Client: The target is the NHR domain of human Neuralized-like protein 4, and the binder is a nanobody.

Target sequence: TLEFLENHGKNILLSNGNRTATRVASYNQGIVVINQPLVPQLLVQVRIDFLNRQWTSSLVLGVITCAPERLNFPASACALKRAAWLLRGRGVFHNGLKICEKFGPNLDTCPEGTILGLRLDSSGGLHLHVNGVDQGVAVPDVPQPCHALVDLYGQCEQVTIVNP

Starting nanobody: QLQLVETGGGLVKPGGSLRLSCVVSGFTGRIYGSAWVRQAPGKELEWVSSIRDDDGKTYYEDSVKGRFTISTDNAKNTLYLQMSSLKPEDTAVYYCARLIEESDGRPRLHWGQGTQVTVSS

Computed backbone of the complex, before any changes:
Amino acid sequence: TLEFLENHGKNILLSNGNRTATRVASYNQGIVVINQPLVPQLLVQVRIDFLNRQWTSSLVLGVITCAPERLNFPASACALKRAAWLLRGRGVFHNGLKICEKFGPNLDTCPEGTILGLRLDSSGGLHLHVNGVDQGVAVPDVPQPCHALVDLYGQCEQVTIVNP
Amino acid sequence: QLQLVETGGGLVKPGGSLRLSCVVSGFTGRIYGSAWVRQAPGKELEWVSSIRDDDGKTYYEDSVKGRFTISTDNAKNTLYLQMSSLKPEDTAVYYCARLIEESDGRPRLHWGQGTQVTVSS
């Protein structure tokens, strides 16, 4: 069963059998990680449950390629300097460096109810899905094993893992 | 209507103790978890402690570990924060945040209005 790992950002309260993550303070310290590594047949989906529009930036999605169970998370995912491939706003980032200016929709403008998905294809390409629609390959060759990561940053205060 | 009522704040000398309480009423679902969050003057909100309803597991910010104890009394729908060995840096407004099932079945975070804790000689 897909769940968020117990190792998470300190502002997170897990609930609903560890399938719902809620940020209870501030705008950061909201990193959560899915307990199973991505494999080609696995689509990991989260629904945006609650947003606070007072912030201009919103959640970050991506993958980490190091073991997440004992990792010390930084205050935000974009501060990860190794083993990270992230989607933020419209950009794609690797280890804190922007590698693509524009991919898919702007995550900062996704409304409540949006379902965001990540999967690997058979070539190691990382795909973003938005409300069930494949947006294509965001990252062409992600090292495995990797785990899906969500950073409940800024606007994003709650997400829930949903089944495809 | 759902209501959260916080009590127990006040003025206390360094080294003293306080117990904060937060009672929730007016809901029909379940409580999934609860947290205490504080805001010192001129600072951002800071998470202090959390407790999960499903297994009772507790979590603490490093600066309060060993001094503060979070607990619940599920029969009274009450969340507590027992604070001891209080320091001037614990001065803040303390908010109760409780994750409560709404009529649509989704957990939603609800906040109290806060209670002032002042640690001063």

What is the site like?

Consultant: It combines strands and loops. Target Leu13 and Val24 offer hydrophobic surface to binder Leu99, Trp47 and Leu109, while target Glu6, Lys10 and Asp49 form salt bridges with the nanobody. Numbering is sequential along each chain, without an antibody scheme. Every structure and outcome here is predicted, and none rests on binding measurements.

Client: What does binder Arg52 to Lys do, in CDR2?

Consultant: Predicted affinity increases, and this mutant becomes the best design so far. Lysine keeps the salt bridge to target Glu6 and the hydrogen bond to target Asn18 that arginine makes. Its smaller charged tip may fit more easily, but the unchanged contacts do not explain the gain.

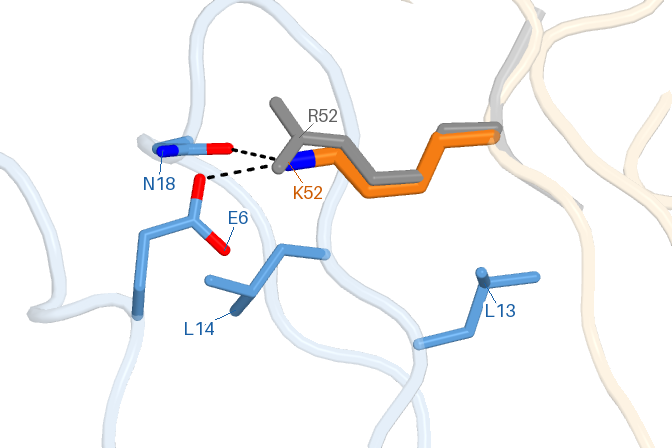
Binder Arg52 to Lys, with the old side chain gray, the new one orange, and target Glu6, Leu13, Leu14 and Asn18 blue. These views use one predicted model apiece and draw its polar contacts as dashes; the text goes by what most predictions agree on, which may be fewer bonds.

Client: And binder Ser34 to Tyr, in CDR1?

Consultant: Predicted affinity is far lower. Serine only grazes target Leu13, and with tyrosine the nanobody cannot be placed reliably. There may be no room for a ring, though that is only an inference.

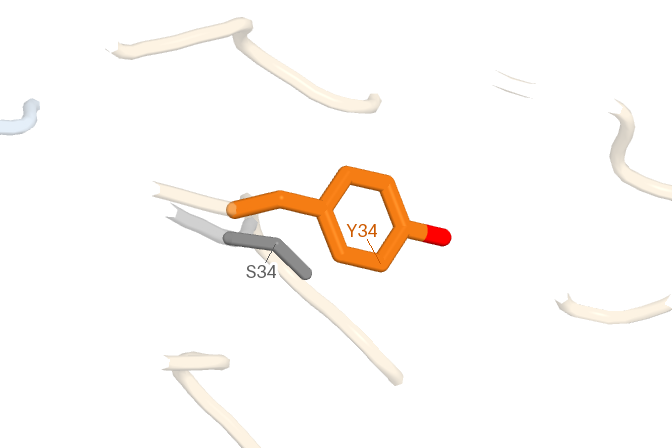
Binder Ser34 to Tyr, with no target residue near enough to be drawn.

Client: How does binder Arg106 to Tyr fare, in CDR3?

Consultant: The modelled interface deteriorates. Arginine sits near the like charge of target Arg47, whereas tyrosine hydrogen-bonds to that residue and lies against target Arg47, Asp49 and Phe50. That looks attractive locally, but binder Trp47 loses its contact with target Val24, which may offset the benefit.

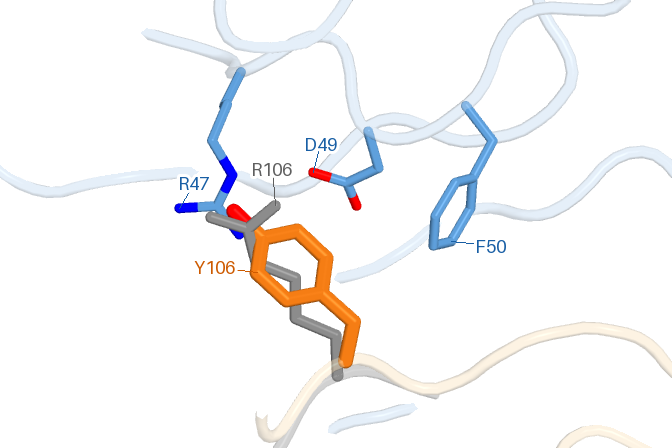
Binder Arg106 to Tyr, beside target Arg47, Asp49 and Phe50.

Client: What about binder Lys52 to Asn?

Consultant: Predicted affinity decreases. The short, neutral asparagine gives up lysine's bonds to target Glu6 and Asn18 and merely brushes Leu14. Binder Lys57 and Tyr59 also lose their bonds to Glu6. New packing appears elsewhere, but apparently does not compensate.

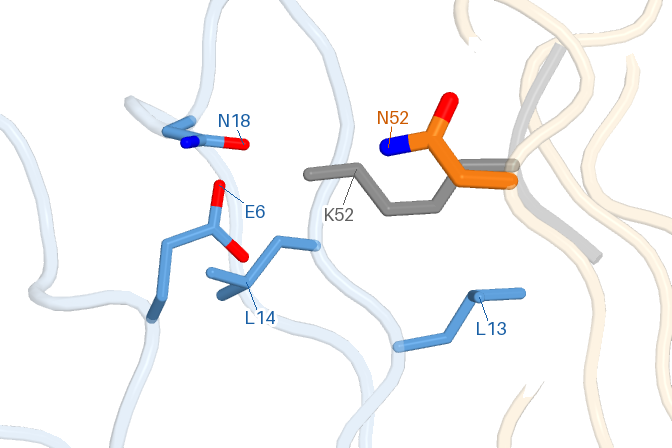
Binder Lys52 to Asn, with target Glu6, Leu13, Leu14 and Asn18.

Client: What happens with binder Ser50 to Arg, in CDR2?

Consultant: This mutation is expected to reduce affinity sharply. Serine lightly touches target Leu13, and the mutant has no trustworthy bound arrangement. A long, charged side chain is plausibly hard to accommodate beside that hydrophobic residue.

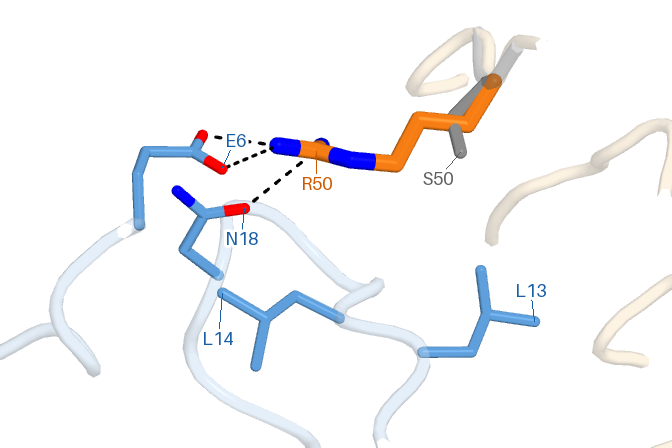
Binder Ser50 to Arg, with the old binder laid onto the new pose, near target Glu6, Leu13, Leu14 and Asn18.

Client: And binder Tyr59 to Gln, also in CDR2?

Consultant: Predicted affinity is higher, so Gln59 joins Lys52 in the best design so far. Tyrosine's hydrogen bond to target Glu6 gives way to glancing contact with target Glu6, His8 and Ile12, and binder Trp47 loses its packing against target Val24. These changes offer no clear reason for the gain.

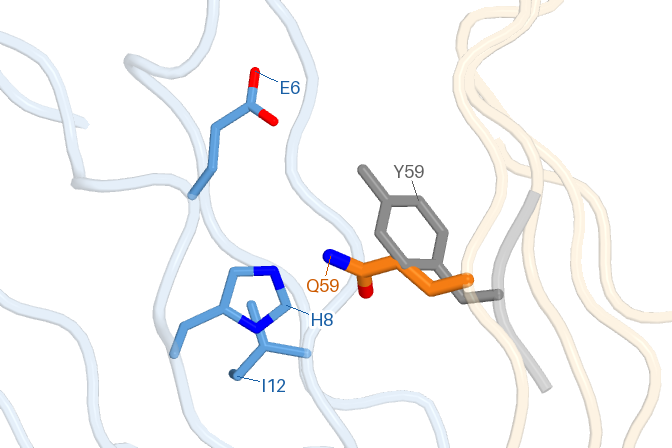
Binder Tyr59 to Gln, alongside target Glu6, His8 and Ile12.

Client: What comes of binder Pro107 to Tyr, in CDR3?

Consultant: The modelled interface improves, and Tyr107 is carried forward. The backbone hydrogen bond to target Gln158 survives, while tyrosine adds packing and a hydrogen bond to target Thr20. Next door, binder Arg106 escapes the like charge of target Arg47, rests against target Phe50 and forms a salt bridge with target Glu112. The benefit may come from that rearrangement as well as from the ring itself.

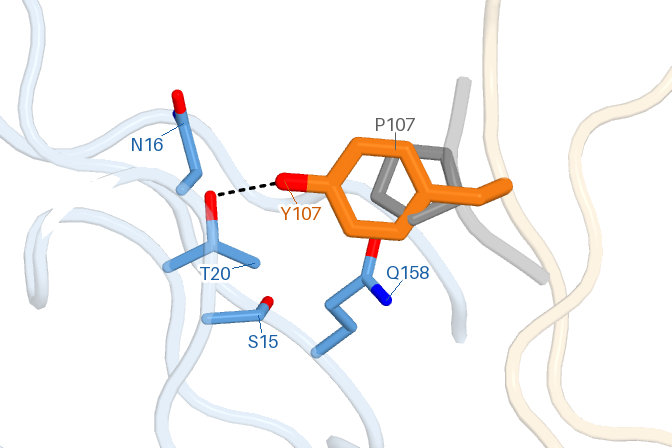
Binder Pro107 to Tyr, with target Ser15, Asn16, Thr20 and Gln158.

Client: With that in place, what does binder Arg106 to Trp do?

Consultant: Predicted affinity decreases steeply. Arginine now has a hydrogen bond to the backbone of target Asp49, besides its contacts with Phe50 and Glu112. Tryptophan cannot make the salt bridge, but the mutant's placement is too uncertain to establish the cause.

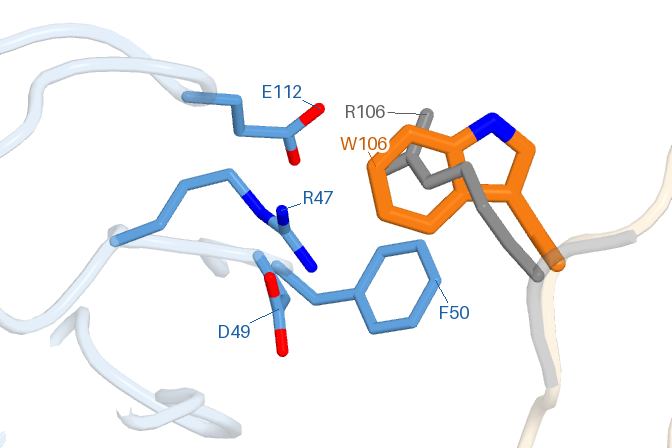
Binder Arg106 to Trp, near target Arg47, Asp49, Phe50 and Glu112.

Client: How about binder Tyr32 to Gln, in CDR1?

Consultant: It is expected to enhance affinity, and Gln32 enters the best design so far. Tyrosine just skims target Ser15, and glutamine similarly skims Ser15 and Asn16. Meanwhile binder Tyr107 leaves target Thr20 to lie against Asn16, so the effect may be indirect.

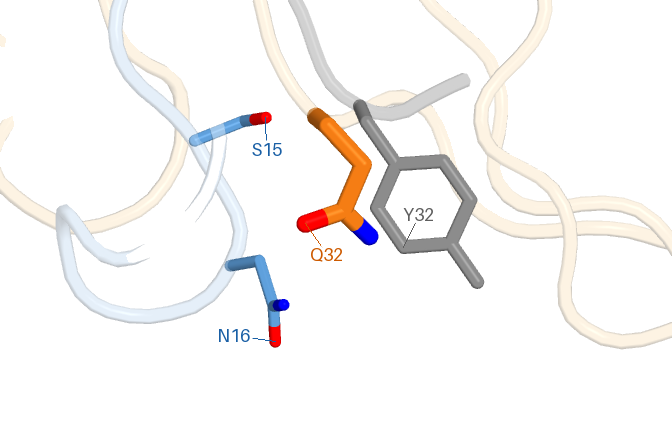
Binder Tyr32 to Gln, beside target Ser15 and Asn16.

Client: And binder Asp55 to Ser, in CDR2?

Consultant: Predicted affinity is lower. Aspartate lies near target Glu6, so removing its negative charge might seem helpful. Yet serine finds no stable contact, and binder Trp47 loses its packing against target Lys10. Aspartate may help hold the loop's shape, though the contacts do not show this.

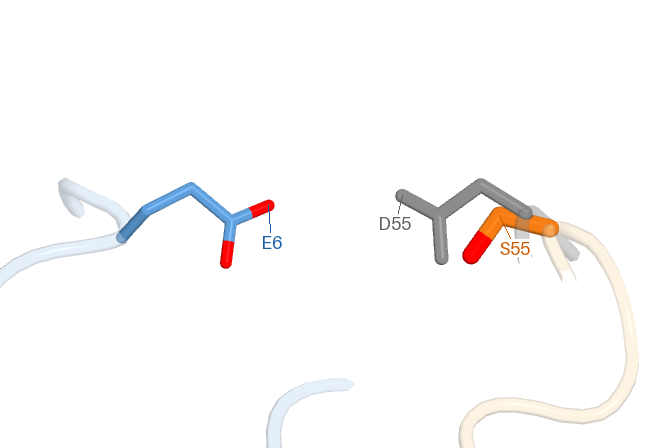
Binder Asp55 to Ser, with target Glu6.

Client: What is the effect of binder Arg108 to Trp, in CDR3?

Consultant: Predicted affinity is about the same, so Arg108 stays. Both side chains lie against target Phe50, suggesting that a broad packing surface matters more here than charge. Added contacts from binder Leu99 to target Thr22 and binder Tyr107 to target Thr20 bring no evident benefit.

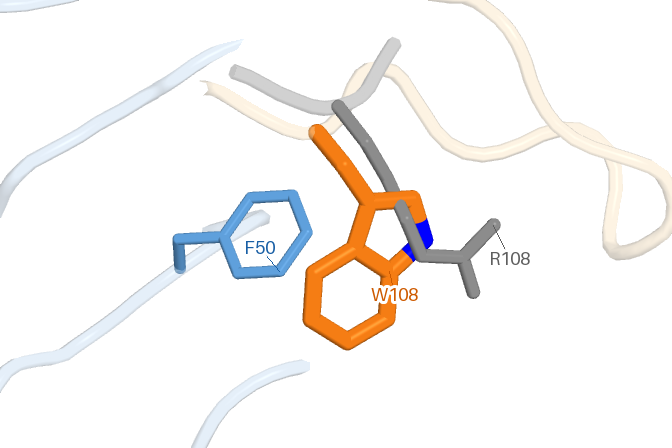
Binder Arg108 to Trp, next to target Phe50.

Client: What about binder Gly33 to Leu, in CDR1?

Consultant: The modelled interface deteriorates severely. Glycine makes faint contact with target Leu13, and the leucine mutant yields no dependable pose. Having no side chain, glycine may allow a close approach or a backbone shape that leucine cannot.

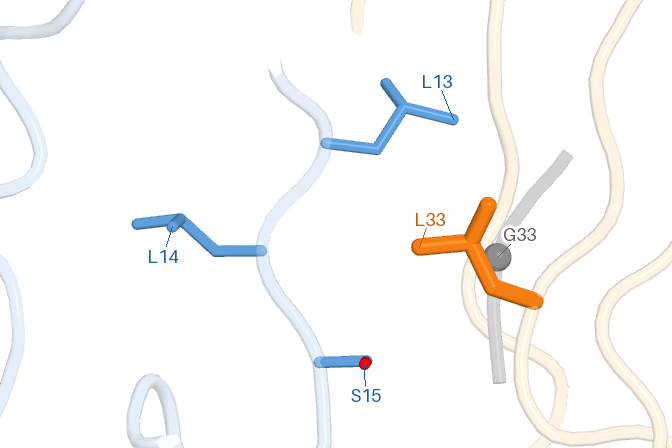
Binder Gly33 to Leu, with target Leu13, Leu14 and Ser15.

Client: And binder Gly33 to Met?

Consultant: Predicted affinity is much lower than for the best design so far. The flexible methionine does settle against target Leu13, as does binder Ala35. However, binder Leu99 loses its own hold on Leu13, and binder Trp47 loses target Lys10. Bulk here seems to displace existing packing.

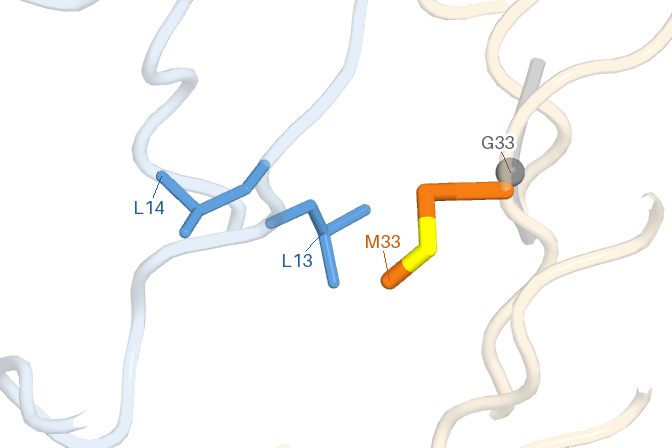
Binder Gly33 to Met, beside target Leu13 and Leu14.

Client: How does binder Arg106 to Trp fare now that Gln32 is present?

Consultant: Predicted affinity is essentially unchanged, and Arg106 is retained. Tryptophan spreads over target Arg47, Asp49 and Phe50, perhaps making up for arginine's lost hydrogen bond and salt bridge, while binder Arg108 loses contact with Phe50. The earlier Trp106 mutant differs only at position 32, so the verdict is either sensitive to context or uncertain in itself.

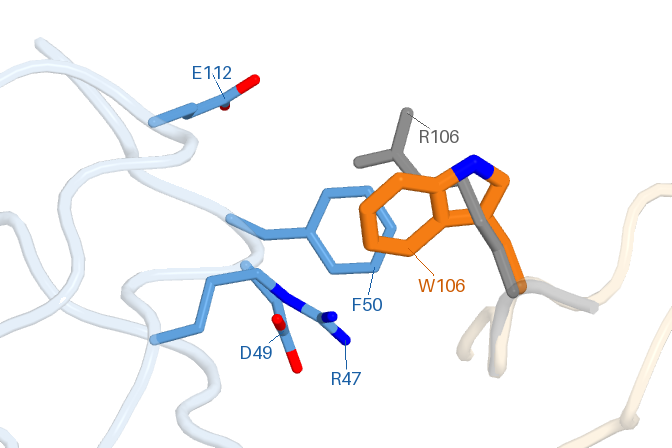
Binder Arg106 to Trp, with target Arg47, Asp49, Phe50 and Glu112.

Client: What does binder Tyr107 to Leu do?

Consultant: The modelled interface holds steady, and Tyr107 stays. Leucine trades tyrosine's packing and hydrogen bond at target Asn16 for packing at target Thr20, keeping the backbone bond to target Gln158. Tyrosine's ring and hydroxyl therefore appear dispensable.

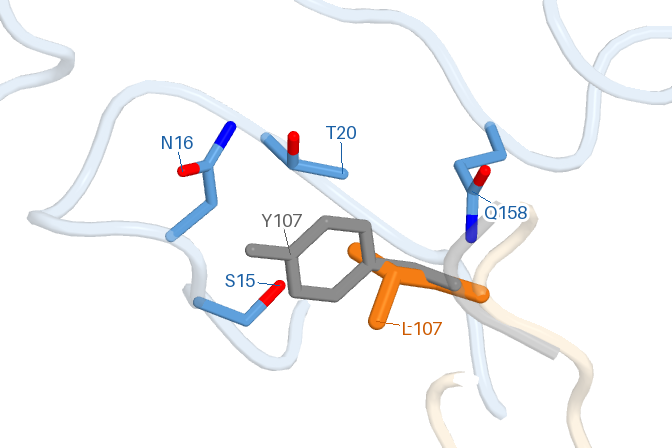
Binder Tyr107 to Leu, near target Ser15, Asn16, Thr20 and Gln158.

Client: And the reversal, binder Gln59 to Tyr?

Consultant: Predicted affinity hardly moves, so Gln59 remains. Tyrosine regains its hydrogen bond to target Glu6, but binder Lys57 loses its salt bridge there. They may compete for the same carboxylate, and glutamine's earlier advantage is not apparent in this background.

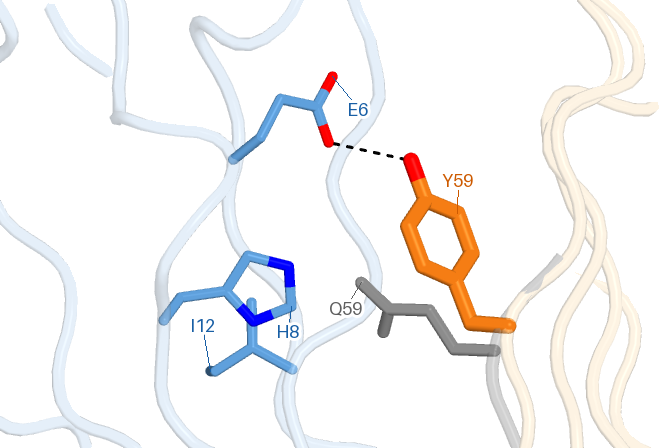
Binder Gln59 to Tyr, with target Glu6, His8 and Ile12.

Client: What happens with binder Ser34 to Met?

Consultant: Predicted affinity decreases greatly. Methionine, like serine, scarcely reaches target Leu13. Despite some new contacts elsewhere, binder Lys57 loses target Glu6, and binder Arg106 loses target Asp49 and Phe50. Together with the tyrosine mutant, this suggests that bulk at position 34 disturbs how the nanobody sits.

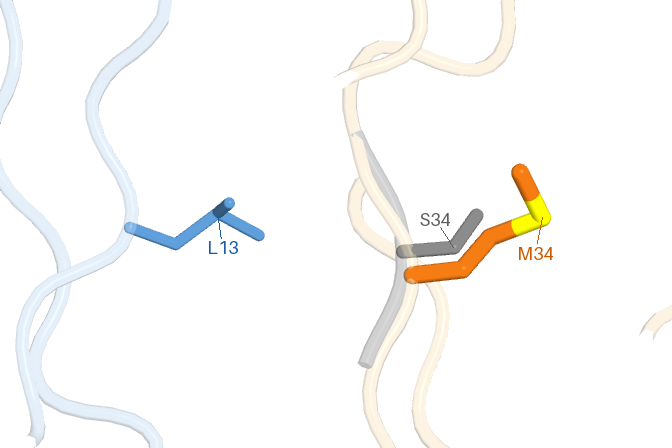
Binder Ser34 to Met, beside target Leu13.

Client: How about binder Ile51 to Leu, in CDR2?

Consultant: This is expected to leave affinity much as it is, and Ile51 is kept. Either isomer has only marginal contact with target Leu13. Binder Lys52 gains packing against target Leu14, without apparent reward.

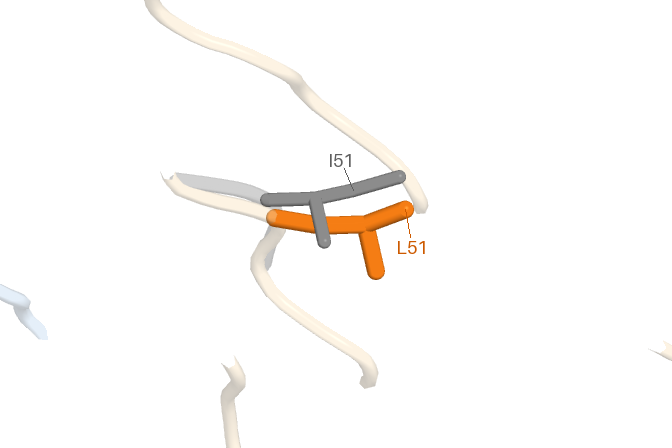
Binder Ile51 to Leu, with no target residue close enough to be shown.

Client: And binder Lys52 to Tyr?

Consultant: Predicted affinity is similar, so Lys52 stays. Tyrosine gives up the bonds to target Glu6 and Asn18, but lies against target Leu13 and Leu14 and hydrogen-bonds to the backbone of Leu14. Elsewhere, new packing comes with the loss of the salt bridge between binder Arg106 and target Glu112. Unlike asparagine, tyrosine seems to replace what it removes.

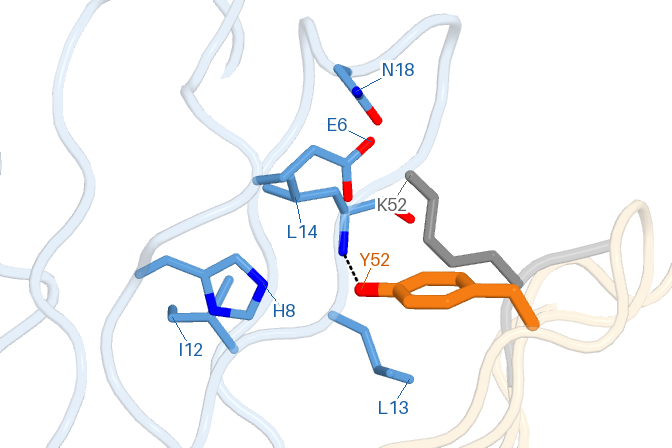
Binder Lys52 to Tyr, with target Glu6, His8, Ile12, Leu13, Leu14 and Asn18.

Client: Which design is best overall?

Consultant: The one combining Arg52 to Lys, Tyr59 to Gln, Pro107 to Tyr and Tyr32 to Gln. Its predicted affinity is far higher than the starting nanobody's, and its interface is modelled with confidence.

Final sequence: QLQLVETGGGLVKPGGSLRLSCVVSGFTGRIQGSAWVRQAPGKELEWVSSIKDDDGKTQYEDSVKGRFTISTDNAKNTLYLQMSSLKPEDTAVYYCARLIEESDGRYRLHWGQGTQVTVSS

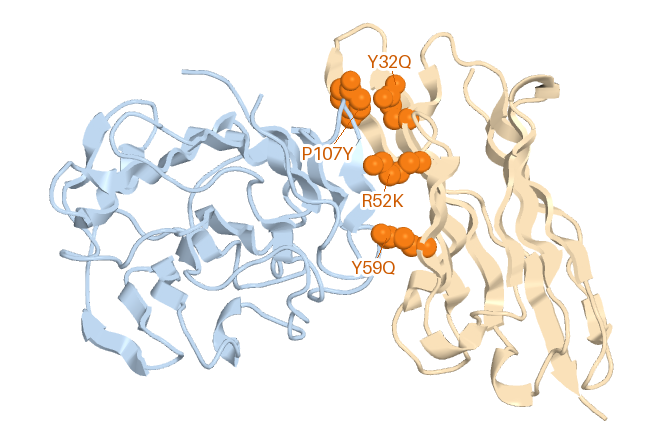
The whole final complex, with the target pale blue, the binder pale orange and the side chains that differ from the start as orange spheres.

Client: So what does this target want from a binder?

Consultant: The predictions favor hydrophobic cover for target Leu13 and Val24, supplied by binder Leu99 and Leu109 in CDR3 and by framework Trp47 and Trp111. Target Glu6 pairs with binder Lys52 and Lys57. Position 52 seems to need reach, through either lysine's polar bonds or tyrosine's packing, although arginine does less well than lysine.

In CDR3, they favor tyrosine or leucine at binder position 107, with its backbone bonded to target Gln158, and a large side chain at 108 against target Phe50. Arginine is the most dependable choice at 106, reaching target Asp49, Phe50 and Glu112. Glutamine suits the lightly engaged binder positions 32 and 59, though its edge at 59 depends on context.

The predictions argue most strongly against putting bulky side chains in place of binder Gly33, Ser34 or Ser50, all near target Leu13. They also disfavor asparagine at 52, tyrosine at 106 and serine at 55, the latter two even though each removes an apparent charge repulsion.